# Tuning a nanobody against a Nudix hydrolase domain

The starting design is a nanobody that sits across a helix, a strand and nearby loops of its target, a Nudix hydrolase domain-containing protein from Lachnospiraceae. All structures and effects here come from computation, not experiment.

Target, possibly one domain of the protein: MRLLKKITDMEILNKEGITEAEPRFAARAVMVNDNNEIAVMYSPVFHLYSLPGGGIQDGENRREAVKREVLEETGYLCEIVQELGYVYENRAHCDFVQYSYYYVVKTAGLQGQTNLEEDERKSGMHVQWHSLEETIRLITDPVHDTVQKKFIQAKDRTALEEFLRVRKTD

Starting nanobody: EVQLVESGGGLVQAGESLRLSCAASGSILNILFMGWYRQPPGKQREGVAAISSSGDTLYAESVKGRFAISKANAKNTVYLQMNSLRPEDTAVYYCKVDSIEADYWGQGTQVTVSS

Numbering is sequential along each chain, without an antibody scheme. The binder's Phe33 (CDR1) and Leu58 (CDR2) rest on the target's Leu71 and Leu77, with Leu58 also reaching Leu110, Gln111 and Gly112. Binder Tyr59 makes a backbone-to-backbone hydrogen bond with target Gln111. In CDR3, Lys96 forms a salt bridge with target Glu79, and Ile100 lies against target Glu64.

Each mutant is built on and compared with the template, the best design so far.

## 1. What comes of phenylalanine 33 to leucine, tyrosine 59 to glutamate and isoleucine 100 to histidine?

The modelled interface deteriorates. With no reliable pose, the fate of the old contacts with target Leu71, Leu77, Gln111 and Glu64 is unknown, and no single substitution can be blamed.

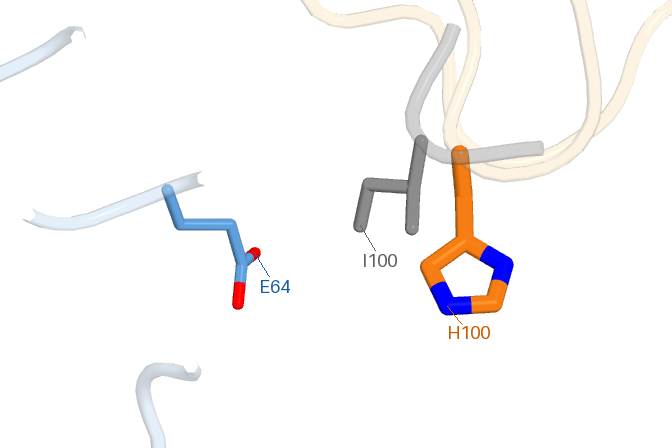
Isoleucine 100 to histidine, overlaid on the template's pose near Glu64, with the old side chain gray, the new orange and target residues blue. The close-ups each come from a single predicted structure, whose polar contacts are dashed; the text follows the consensus of the predictions, so the two can differ.

## 2. What does aspartate 56 to glutamine do?

The predicted effect is positive. In CDR2, Asp56 has no steady partner, whereas Gln56 hydrogen-bonds to the backbone of target Gln113. The longer, neutral side chain probably supplies both reach and a hydrogen-bond donor. This mutant becomes the template.

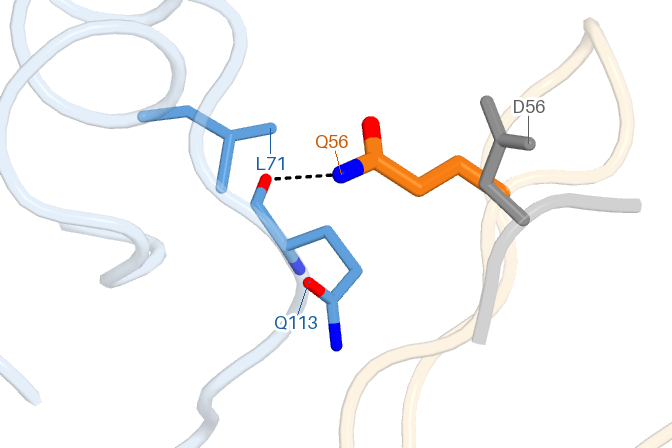
Aspartate 56 to glutamine, with target Leu71 and Gln113.

## 3. How do leucine 32 to alanine, leucine 58 to tyrosine and isoleucine 100 to asparagine fare?

The mutant is a poorer predicted binder, and its placement is uncertain. In the template, Leu32 only grazes target Glu64, Ile100 rests on it, and Leu58 covers Leu77 and Leu110. Tyrosine might crowd that patch, but the substitutions cannot be separated.

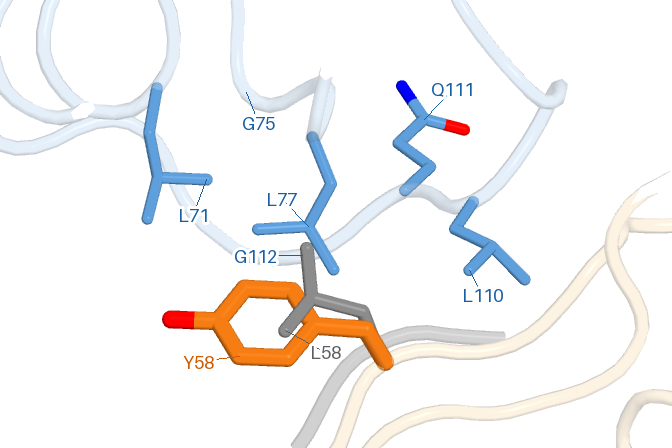
Leucine 58 to tyrosine, with target Leu71, Leu77 and Leu110.

## 4. What about phenylalanine 33 to serine, alanine 50 to serine and leucine 58 to isoleucine?

The modelled interface deteriorates sharply, leaving no dependable pose. All three original residues face target Leu77, though Ala50 hardly reaches it. Two polar serines plausibly suit this oily surface badly, but isoleucine may also contribute.

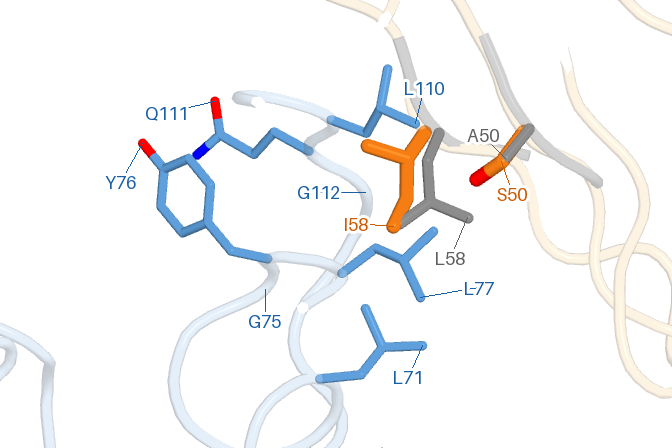
Leucine 58 to isoleucine and alanine 50 to serine, overlaid on the template's pose near target Leu77 and Leu110.

## 5. What follows from isoleucine 100 to arginine?

The modelled interface improves greatly. Isoleucine merely touches target Glu64, while arginine adds a salt bridge to it, hydrogen-bonds to the Gly59 backbone and lies against Asn61. Its own backbone bonds to target Asn61 and Arg63. A long, positive side chain seems well matched to this acidic spot.

Elsewhere, binder Asp98 gains a salt bridge with target Lys67, while binder Lys64 loses a hydrogen bond to Gln111. Arg100 joins the template.

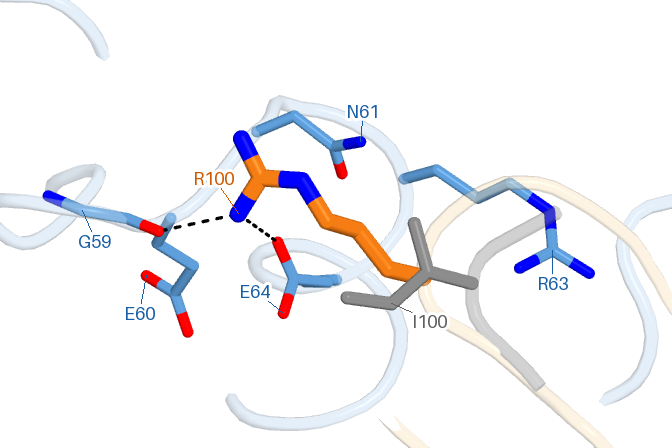
Isoleucine 100 to arginine, with target Gly59, Asn61, Arg63 and Glu64.

## 6. How do leucine 32 to phenylalanine, phenylalanine 33 to tyrosine and leucine 58 to valine combine?

The result is a better predicted binder, in a shifted pose. Binder residue 32 moves from target Glu64 onto Lys67 and Arg68, whose long side chains can support a ring. Tyr33 leaves Leu71, keeps Leu77 and hydrogen-bonds to Glu79. The smaller Val58 retains Leu77, Leu110 and Gln111.

Binder Gln56 now also contacts target Leu71 and bonds to its backbone, while the framework's Tyr37 and Gly47 lose their contacts around target Ala108. The credit belongs to the set, and all three substitutions enter the template.

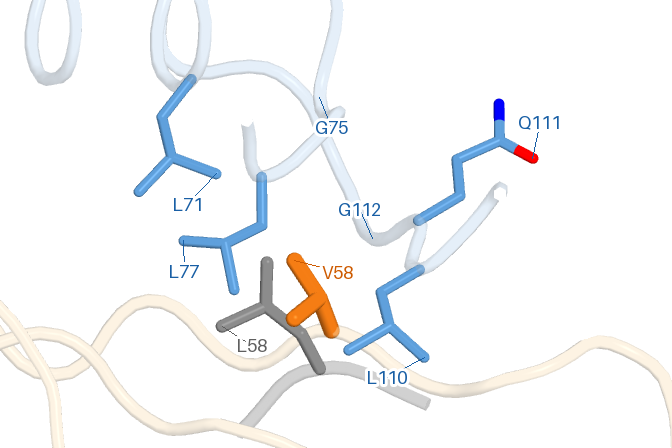
Leucine 58 to valine, with target Leu77, Leu110 and Gln111.

## 7. What results from valine 58 to isoleucine, tyrosine 59 to histidine and arginine 100 to serine?

The predicted effect is strongly negative. Ile58 adds contact with target Gly112, but His59 lacks the backbone bond to Gln111, and Ser100 gives up the Glu64 salt bridge and Gly59 bond. The pose shifts and binder Gln56 loses its contacts. These combined polar losses probably outweigh the added packing.

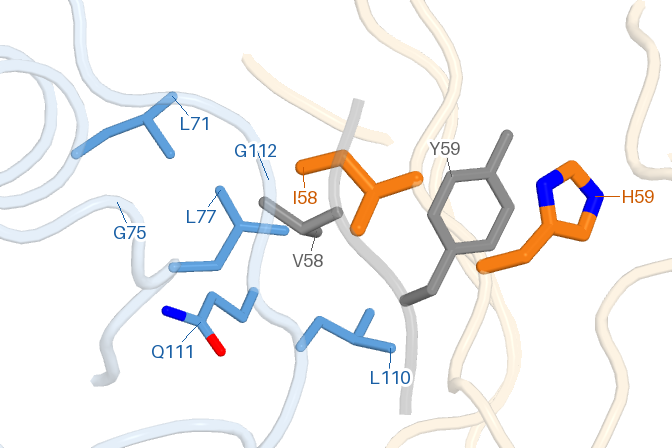
Valine 58 to isoleucine and tyrosine 59 to histidine, with target Leu77, Leu110 and Gln111.

## 8. What happens with glutamine 56 to aspartate?

This reversion is a much poorer predicted binder. The hydrogen bonds to the backbones of target Leu71 and Gln113 vanish, and the pose moves. Short, charged aspartate cannot donate to backbone carbonyls, a likely reason it finds no lasting partner.

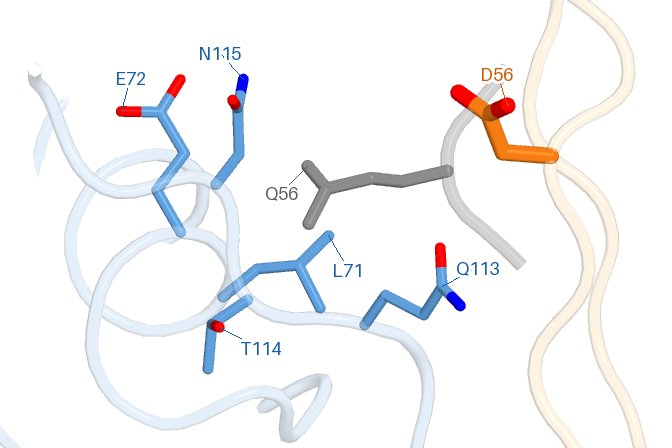
Glutamine 56 to aspartate, with target Leu71 and Gln113.

## 9. What is the effect of arginine 100 to lysine?

The modelled interface deteriorates. Lysine still lies against target Glu64 but makes neither the salt bridge nor the Gly59 bond. Charge alone appears insufficient, perhaps because arginine's broad guanidinium group can serve both partners at once.

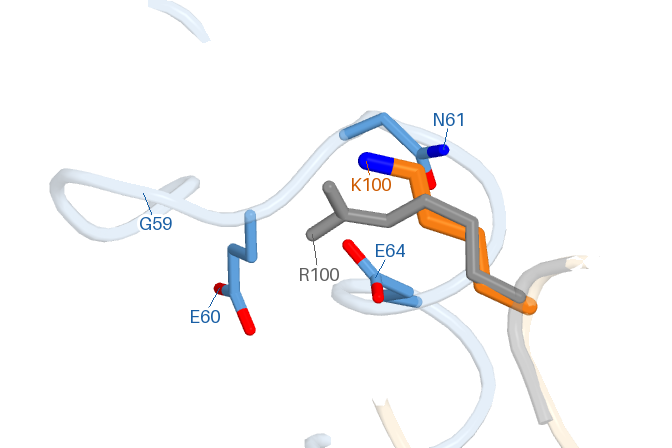
Arginine 100 to lysine, with target Gly59 and Glu64.

## 10. Where do phenylalanine 32 to asparagine, tyrosine 33 to phenylalanine and tyrosine 59 to phenylalanine lead?

The predicted effect is about neutral, and the template stays. Asn32 only brushes target Glu64 and Lys67, and Phe33 keeps Leu77 but loses the Glu79 bond. Phe59 preserves the backbone bond to Gln111, which needs no hydroxyl. The contacts do not explain why the losses cost so little.

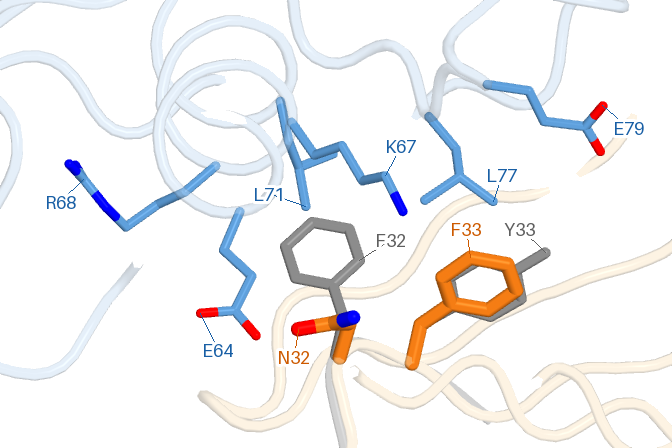
Phenylalanine 32 to asparagine and tyrosine 33 to phenylalanine, with target Lys67, Arg68, Leu77 and Glu79.

## 11. How does arginine 100 to tyrosine turn out?

The mutant is a far poorer predicted binder. The ring touches target Glu64 without the salt bridge or the Gly59 bond, and binder Asp103 comes near the like-charged Glu79. Bulk apparently cannot replace arginine's polar interactions.

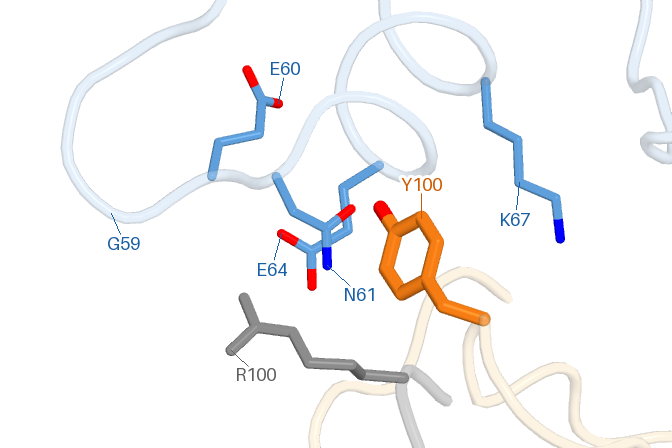
Arginine 100 to tyrosine, with target Gly59 and Glu64.

## 12. What does valine 58 to arginine bring?

The predicted effect is strongly negative, and no trustworthy pose emerges. Valine nestles against target Leu77 and Leu110, where a long, charged side chain is probably hard to accommodate.

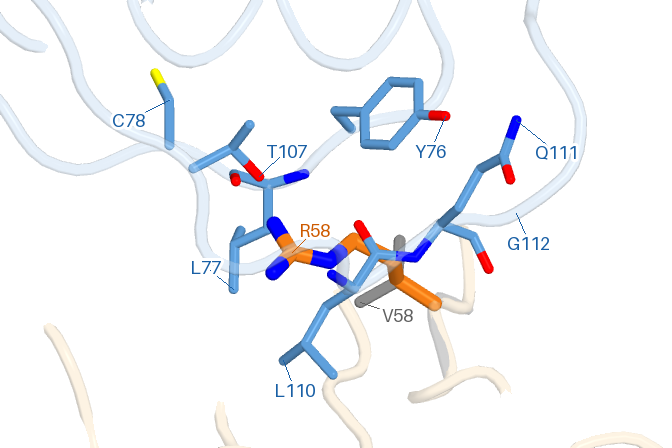
Valine 58 to arginine, overlaid on the template's pose near target Leu77 and Leu110.

## 13. What about phenylalanine 32 to glutamate, aspartate 98 to asparagine and arginine 100 to isoleucine?

The modelled interface deteriorates severely, with no settled pose. The substitutions remove the ring lying on target Lys67 and Arg68, and the charges that pair with Lys67 and Glu64. Losing arginine is a likely contributor, given mutant 5, but the shares are unknown.

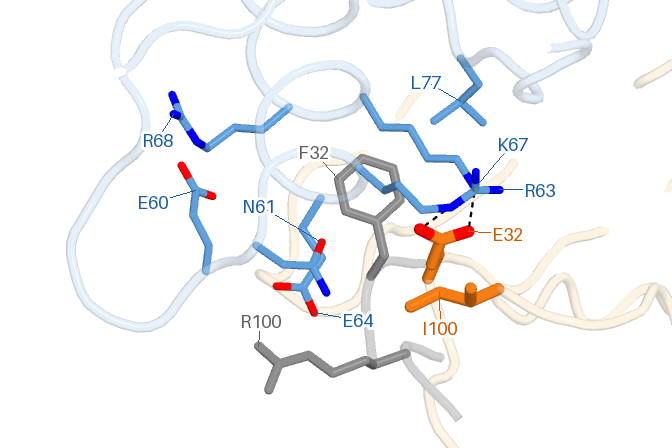
Phenylalanine 32 to glutamate and arginine 100 to isoleucine, with target Glu64, Lys67 and Arg68.

## 14. How does valine 58 to threonine fare?

The mutant is a much poorer predicted binder. Threonine keeps target Leu110 and Gln111 but loses Leu77. Binder Tyr37 gains a hydrogen bond to target Glu79, while binder Asp103 approaches that same negative charge. Since threonine resembles valine in shape, its polar hydroxyl is the likely problem.

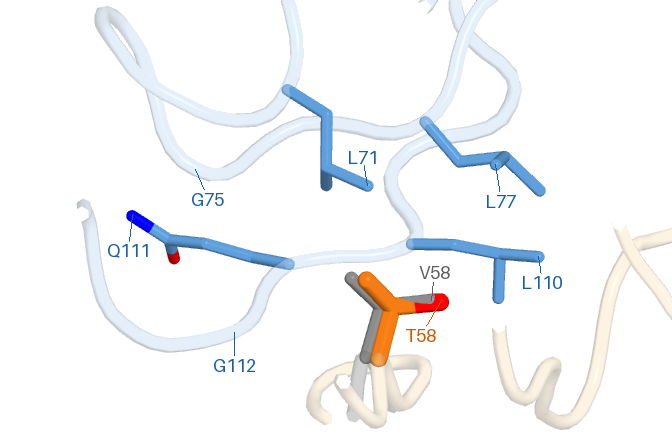
Valine 58 to threonine, with target Leu77, Leu110 and Gln111.

## 15. What comes of tyrosine 59 to proline?

The modelled interface deteriorates drastically, and the binder cannot be placed reliably. Proline lacks an amide hydrogen and restricts the chain, either of which could disrupt the backbone pairing with target Gln111.

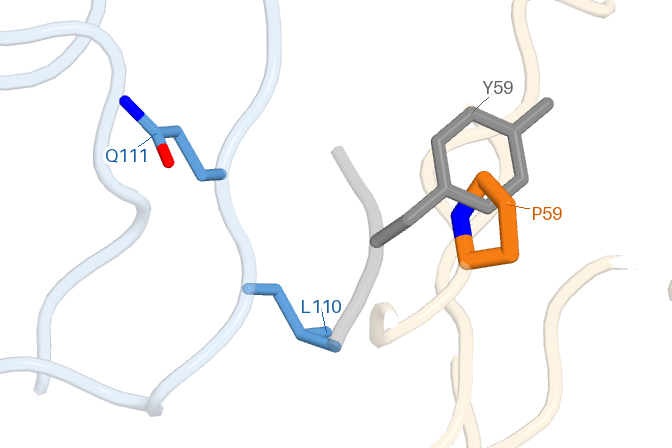
Tyrosine 59 to proline, with target Leu110 and Gln111.

## 16. What does tyrosine 33 to phenylalanine do alone?

The predicted effect is strongly negative. The ring contacts target Leu71 as well as Leu77, but the Glu79 hydrogen bond is gone, as is the bond from binder Gln56 to the Leu71 backbone. The hydroxyl seems to help position this template. Mutant 10 tolerates the same substitution, so its cost apparently depends on the accompanying residues.

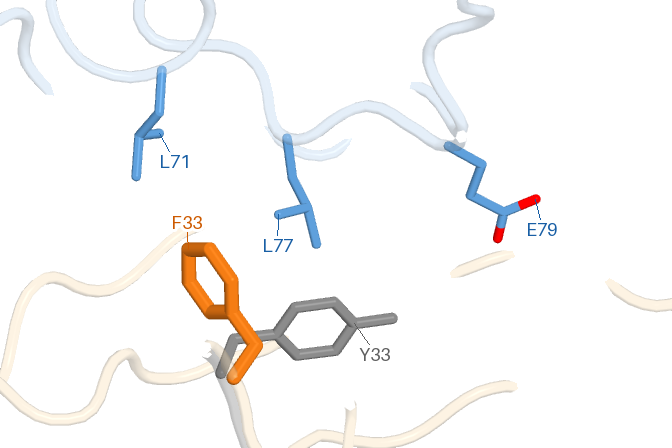
Tyrosine 33 to phenylalanine, with target Leu71, Leu77 and Glu79.

## 17. What follows from phenylalanine 32 to tyrosine?

The modelled interface deteriorates. The ring leaves target Lys67 and Arg68 and only skims Glu64, while binder Arg100 loses its packing against Glu64. The added hydroxyl may force the ring into a less useful position.

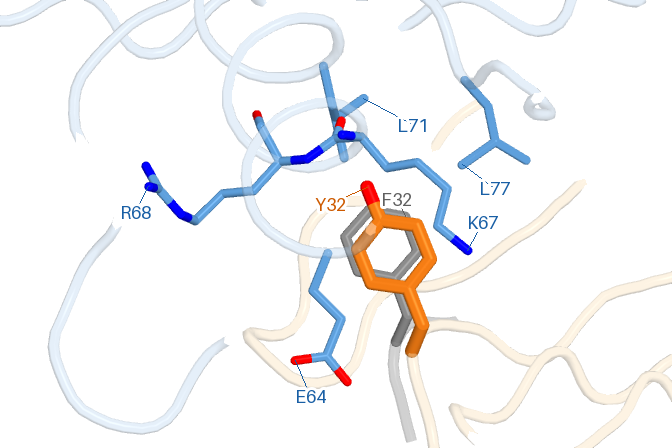
Phenylalanine 32 to tyrosine, with target Glu64, Lys67 and Arg68.

## The resulting design and what this target wants

Mutant 6 is the best overall, a far better predicted binder than the start, with a confidently modelled interface. It carries Phe32, Tyr33, Gln56, Val58 and Arg100.

Final nanobody: EVQLVESGGGLVQAGESLRLSCAASGSILNIFYMGWYRQPPGKQREGVAAISSSGQTVYAESVKGRFAISKANAKNTVYLQMNSLRPEDTAVYYCKVDSREADYWGQGTQVTVSS

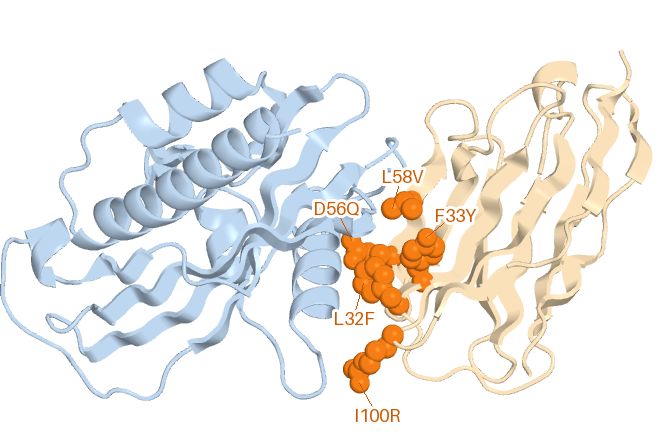
The final complex, with the target pale blue, the binder pale orange and side chains differing from the start as orange spheres.

The predictions favor a compact hydrophobic side chain at binder position 58, against target Leu77 and Leu110, with polar anchors around it. Arginine at 100 engages target Glu64 and Gly59, glutamine at 56 bonds to the Leu71 and Gln113 backbones, and tyrosine at 33 links Leu77 with Glu79. Position 59 needs a backbone able to pair with target Gln111. Phenylalanine suits position 32, although one combination tolerates asparagine. Binder Lys96 and Asp98 supply salt bridges to target Glu79 and Lys67, but neither is tested alone.

The predictions argue against threonine or arginine at 58, aspartate at 56, proline at 59, tyrosine at 32, removing only the hydroxyl at 33, and replacing Arg100, even with lysine.